A phenylalanine sits on a loop of the target, an MGMT family protein from a Thermoproteota archaeon, beside a helix bearing several hydrophobic side chains. The binder facing this site is an antibody Fv, numbered sequentially along each chain. All structures and outcomes here come from a computational model, so they are plausible predictions that no experiment has checked.

Target: MYVKLARHPREKFWSALLLISAIPRGRVTTYGELARALGTSPRAAGNYASRNPFPLIVPCHRVIRSDMRIGGYSYGPIVKASILMAEGIHVEFDTGKVDPSKVVRAEDLMRLRRVLGVVGYE

Starting design: VH: EVQLVESGPALVKPTQTLTLTCSFSGFSPSDPVLIISWIRQPPGKALEWLALILDVLGFRYITYSSSLKTRLTISKDTSKSQVVLTMTNMDPVDTATYYCARVKVGKSDEDRGMDLWGRGTLVTVSS VL: QPVLTQPPSASGTPGQRVTISCSGSSSNLGKLYVSWYQQVPGTAPKLLIYGDNKRASGVPDRFSGSKSATSASLAISGLQSEDEADYYCAATGSYTLNFVVFGGGTKLTVL

Initially, the light chain surrounds that phenylalanine, target Phe93, while heavy CDR-H1 and CDR-H2 cover target Leu56, Tyr75 and the helix from Val79 to Ala86. Each variant is made from, and compared with, the template, meaning the best design so far.

What do light T96V and L97Y do in CDR-L3?

Result: Predicted binding is far weaker. In the template, light Thr96 touches target Met85, Val91 and Phe93, and light Leu97 meets target Ile78. The variant cannot be placed reliably, so crowding by the larger tyrosine is only a guess.

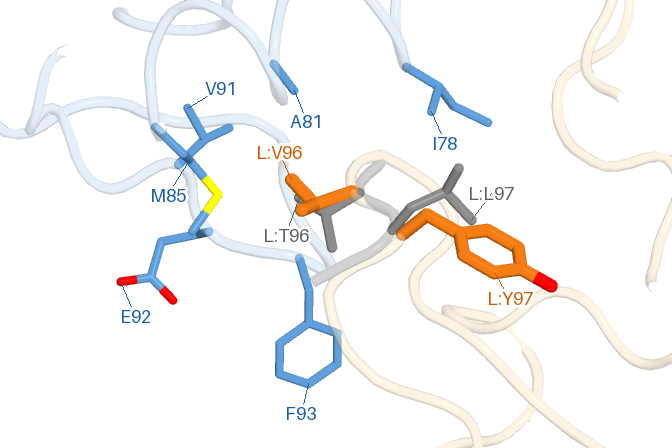
Light T96V and L97Y near target Ile78, Met85 and Phe93, with old side chains gray, new ones orange and target residues blue. Dashes in these pictures mark polar contacts in a single prediction; the description keeps to bonds found in a majority of the models.

How does the design respond to heavy P32R in CDR-H1 and L57I in CDR-H2?

Result: This pair weakens predicted binding. Heavy Arg32 rests against target Tyr75 as the proline does, but heavy Ile57 loses leucine's contact with that tyrosine and only grazes target Leu56. Lost packing or lost proline rigidity could be responsible.

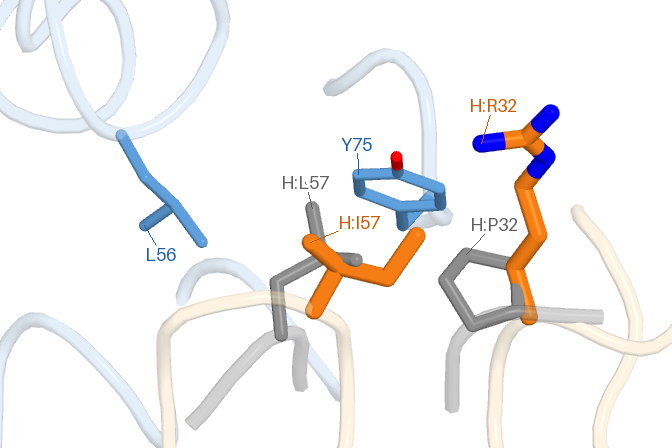
Heavy L57I and P32R with target Leu56 and Tyr75.

What about heavy D109G in CDR-H3 with light T96R?

Result: Much weaker binding is predicted, with no dependable pose. Heavy Asp109 hardly reaches target Pro77, whereas light Thr96 lies among hydrophobic target residues. A long, charged arginine may fit poorly there, though glycine could also loosen CDR-H3.

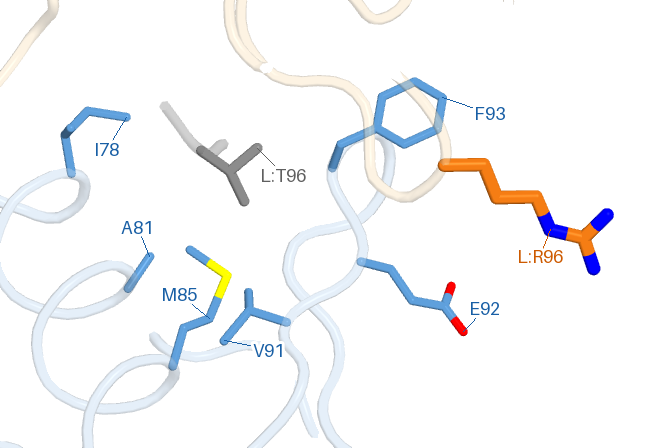
Light T96R, laid onto the template's pose, near target Met85, Val91 and Phe93.

How do two glutamines in CDR-H2, heavy L54Q and Y61Q, fare?

Result: Predicted binding weakens sharply. Heavy Leu54 normally covers target Val79, and heavy Tyr61 lies along target Ser82, Met85 and Ala86. Flexible, polar side chains probably suit this helix face poorly, but no trustworthy structure emerges to show it.

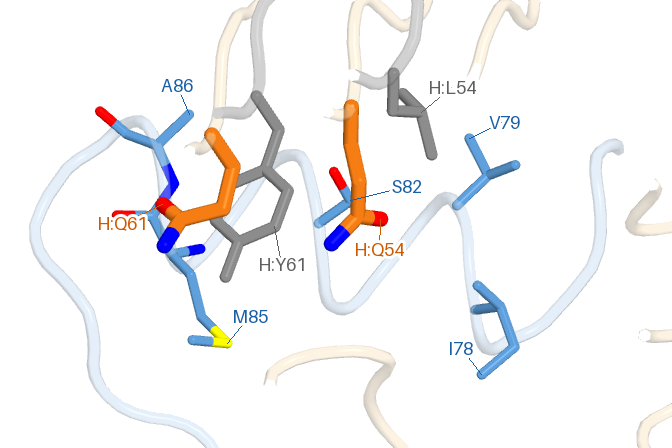
Heavy Y61Q and L54Q beside target Val79, Ser82, Met85 and Ala86.

What follows from heavy P32T with D109E?

Result: The variant is predicted to bind more weakly. Heavy Thr32 keeps target Tyr75, and the longer heavy Glu109 reaches target Pro77, but heavy Val56 loses target Val79. A new contact at the edge may not repay a loss elsewhere.

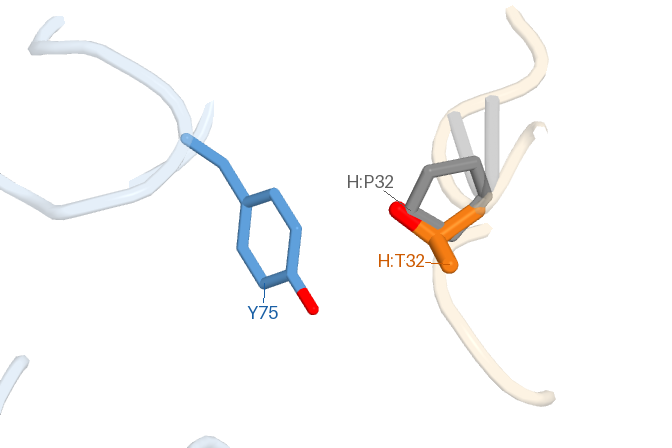
Heavy P32T beside target Tyr75.

What happens with two conservative mutations, heavy L54I and light F99W?

Result: Predicted binding is weaker. Heavy Ile54 gives up target Val79 and merely brushes target Ser82, while light Trp99 preserves the CDR-L3 contact with target Phe93. Both positions stay hydrophobic, which suggests that shape matters too.

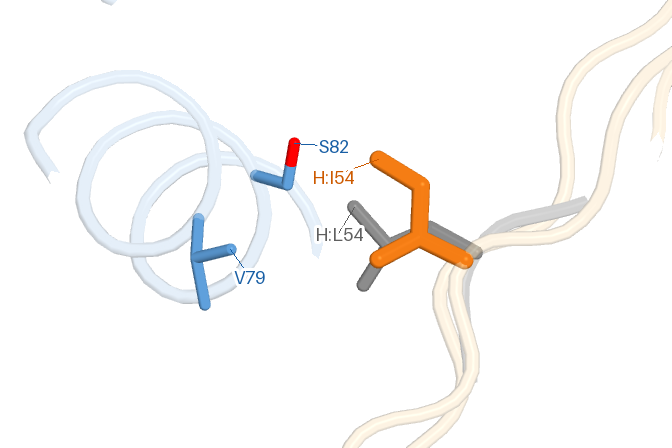
Heavy L54I with target Val79 and Ser82.

What is the effect of light L32G in CDR-L1 and Y95V in CDR-L3?

Result: The model predicts far weaker binding and finds no convincing pose. In the template both residues touch target Phe93, and light Tyr95 extends along target Asp94 to Gly96 and hydrogen-bonds to target Arg69. Shrinking both probably strips away much of this loop's cover.

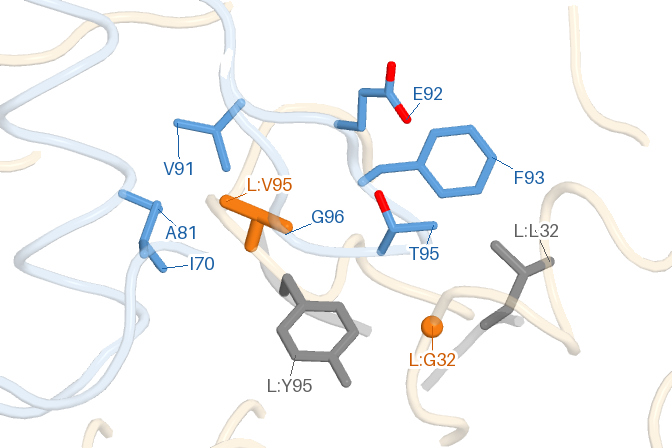
Light Y95V and L32G, laid onto the template's pose, near target Phe93, Thr95 and Gly96.

How does heavy D31T in CDR-H1 combine with light T96S?

Result: Predicted binding is about the same, and the template stays. Heavy position 31 makes no lasting contact either way. Light Ser96 keeps target Phe93 but releases Met85 and Val91, while light Tyr95 gains target Ile70 and Pro77. Threonine's methyl group thus seems dispensable.

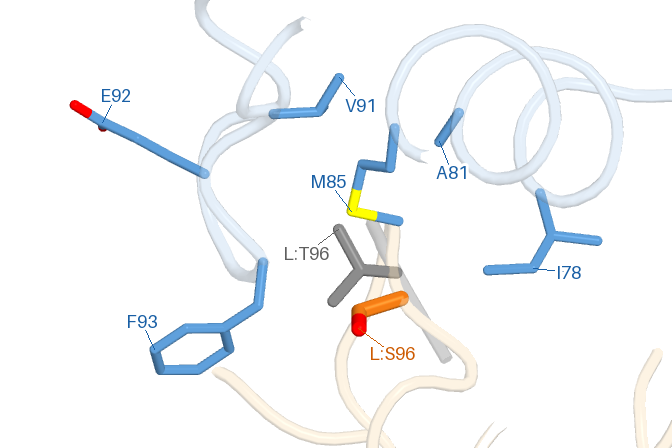
Light T96S near target Met85, Val91 and Phe93.

What do heavy V56F in CDR-H2 and light G93P in CDR-L3 do?

Result: Predicted binding is stronger, and both mutations enter the template. Heavy Phe56 retains valine's contacts with target Leu56, Tyr75, Val79 and Ile83 and adds Pro55 and Tyr73. Light Pro93 settles against target Phe93, which glycine scarcely touches. The ring may fill spare hydrophobic space and the proline may stiffen its loop, but their contributions cannot be separated.

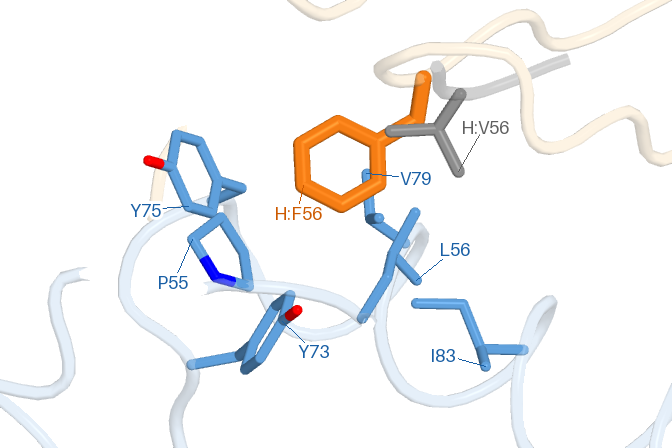
Heavy V56F among target Pro55, Leu56, Tyr73, Tyr75, Val79 and Ile83.

What comes of heavy D109T and D111P in CDR-H3?

Result: Stronger binding is predicted, making this the new template. Heavy Thr109 meets target Pro77 and heavy Pro111 meets target Ile78, where the aspartates make little or no contact. Heavy Lys107 also gains a hydrogen bond to the target Ser74 backbone, although some packing elsewhere is lost. Removing charges beside nonpolar residues plausibly helps.

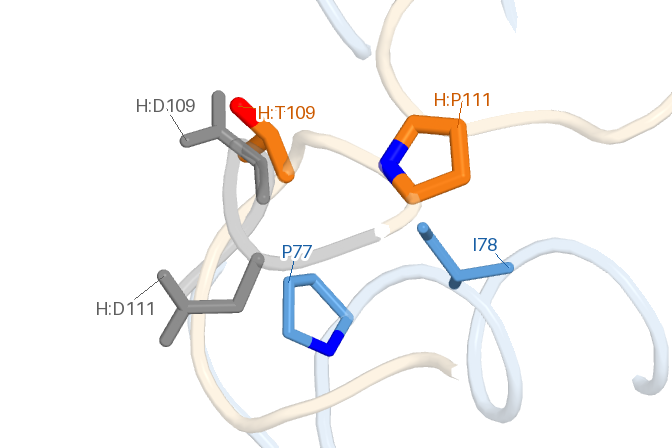
Heavy D109T and D111P with target Pro77 and Ile78.

How do two tryptophans, heavy G106W in CDR-H3 and light Y95W, fare?

Result: Predicted binding hardly changes, so neither is kept. Light Trp95 preserves tyrosine's packing and adds target Asp94 and a backbone hydrogen bond with target Phe93. Heavy Gly106 skims target Tyr75 to Pro77, but its replacement finds no stable partner, and CDR-H3 loses other contacts. Gains and losses may cancel.

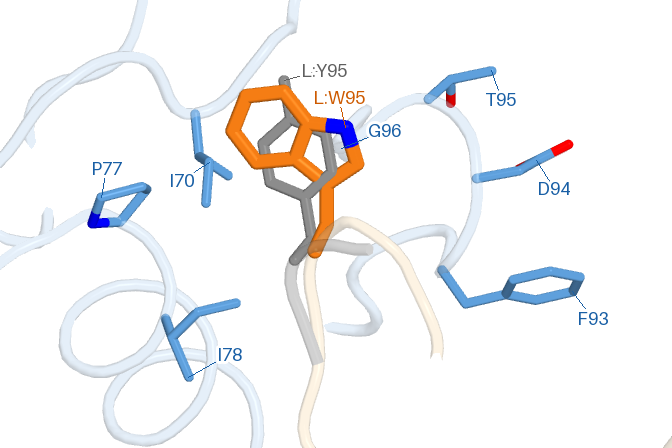
Light Y95W near target Ile70, Pro77, Phe93 and Asp94.

What about heavy E110P in CDR-H3 with light S94R in CDR-L3?

Result: The pair strengthens predicted binding and is carried forward. Light Arg94, like serine, hydrogen-bonds to the target Phe93 backbone, and it also lies against target Asp94. Light Tyr95 regains its own backbone bond with target Phe93. Heavy Pro110 loses glutamate's faint touch on target Ile78, and neighboring CDR-H3 contacts lapse. A positive charge near the aspartate could help, as could a stiffer CDR-H3.

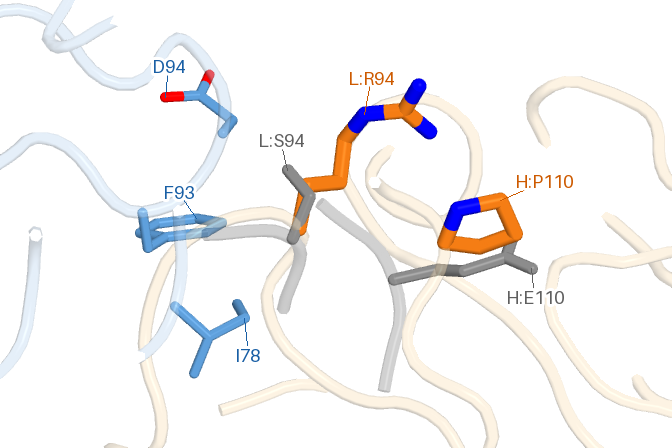
Light S94R and heavy E110P with target Ile78, Phe93 and Asp94.

What happens with heavy P32I and light Y95N?

Result: Binding comes out weaker in the prediction. Heavy Ile32 still touches target Tyr75. Light Asn95 hydrogen-bonds to the backbone of target Phe93 and Asp94 but loses packing against Pro77, Asp94 and Thr95. Those bonds may not replace a broad ring, though the proline's removal could also count.

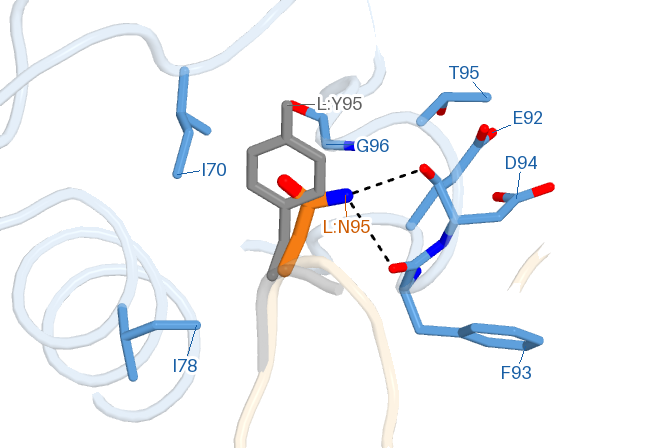
Light Y95N beside target Phe93, Asp94, Thr95 and Gly96.

How does the design take heavy L57D and F59L in CDR-H2?

Result: Predicted binding holds roughly level, and the template is unchanged. Heavy Asp57 loses target Pro55, while heavy Leu59 keeps target Leu56 and Ile83 but drops Ser82 and Ala86. Heavy Leu54 and Tyr61 pick up those helix residues, perhaps compensating.

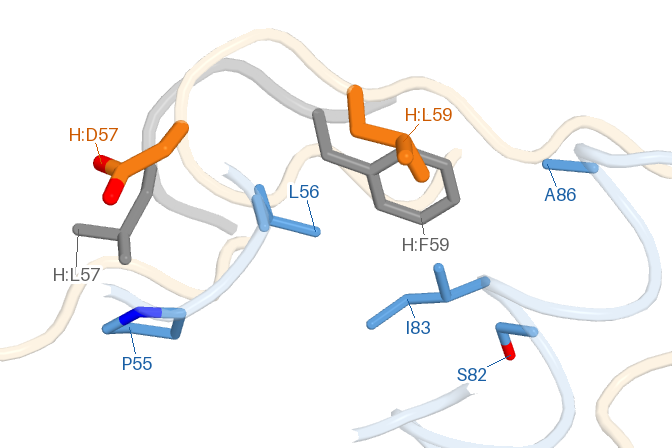
Heavy F59L and L57D near target Pro55, Leu56, Ser82, Ile83 and Ala86.

What do two leucines, heavy Y61L and light Y95L, do?

Result: They leave predicted binding weaker. Heavy Leu61 keeps target Ser82 but loses Met85. Light Leu95 retains its backbone hydrogen bond but no longer packs against target Phe93, Asp94 or Gly96. Leucine apparently covers less than a ring at either position.

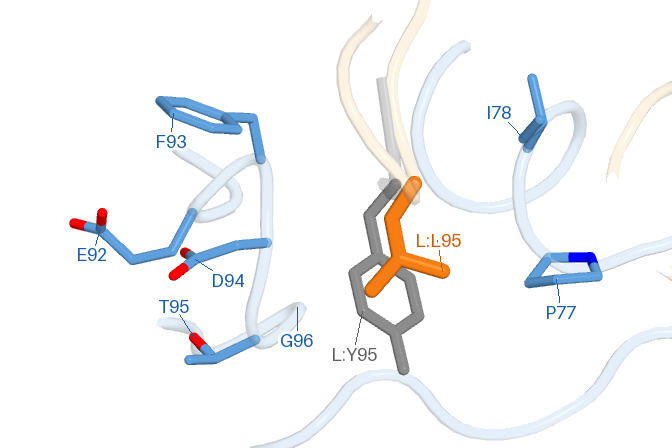
Light Y95L with target Pro77, Phe93, Asp94, Thr95 and Gly96.

The best design overall carries heavy V56F, D109T, E110P and D111P with light G93P and S94R. Its predicted binding is far stronger than the starting design's, and its interface is modelled with confidence.

Final design: VH: EVQLVESGPALVKPTQTLTLTCSFSGFSPSDPVLIISWIRQPPGKALEWLALILDFLGFRYITYSSSLKTRLTISKDTSKSQVVLTMTNMDPVDTATYYCARVKVGKSTPPRGMDLWGRGTLVTVSS VL: QPVLTQPPSASGTPGQRVTISCSGSSSNLGKLYVSWYQQVPGTAPKLLIYGDNKRASGVPDRFSGSKSATSASLAISGLQSEDEADYYCAATPRYTLNFVVFGGGTKLTVL

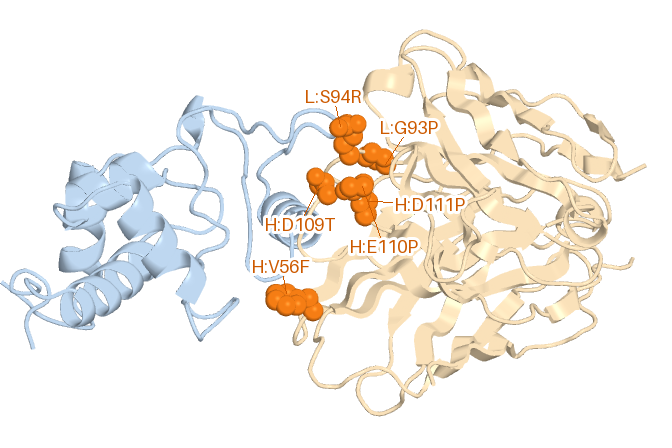
The whole final complex, with the target pale blue, the binder pale orange and side chains that differ from the start as orange spheres.

The predictions favor a binder that covers both the target's Phe93 loop and its neighboring helix. At the loop, light Leu32, Pro93, Tyr95 and Thr96 supply packing, while light Arg94 and Tyr95 supply backbone hydrogen bonds. Light position 95 appears to want a large aromatic side chain, and 96 a small one such as threonine or serine. Along the helix and target Tyr75, the favored set is heavy Pro32, Val33, Leu54 and the aromatic Phe56 and Tyr61, with a less acidic, proline-containing CDR-H3 near target Ile78. Heavy positions 31, 57 and 59 seem more tolerant.

Because the mutations come in pairs, warnings about single positions remain inferences. Still, the predictions argue against enlarging light 96 or 97, replacing heavy Pro32 or Leu54, and removing the rings at heavy 61 and light 95.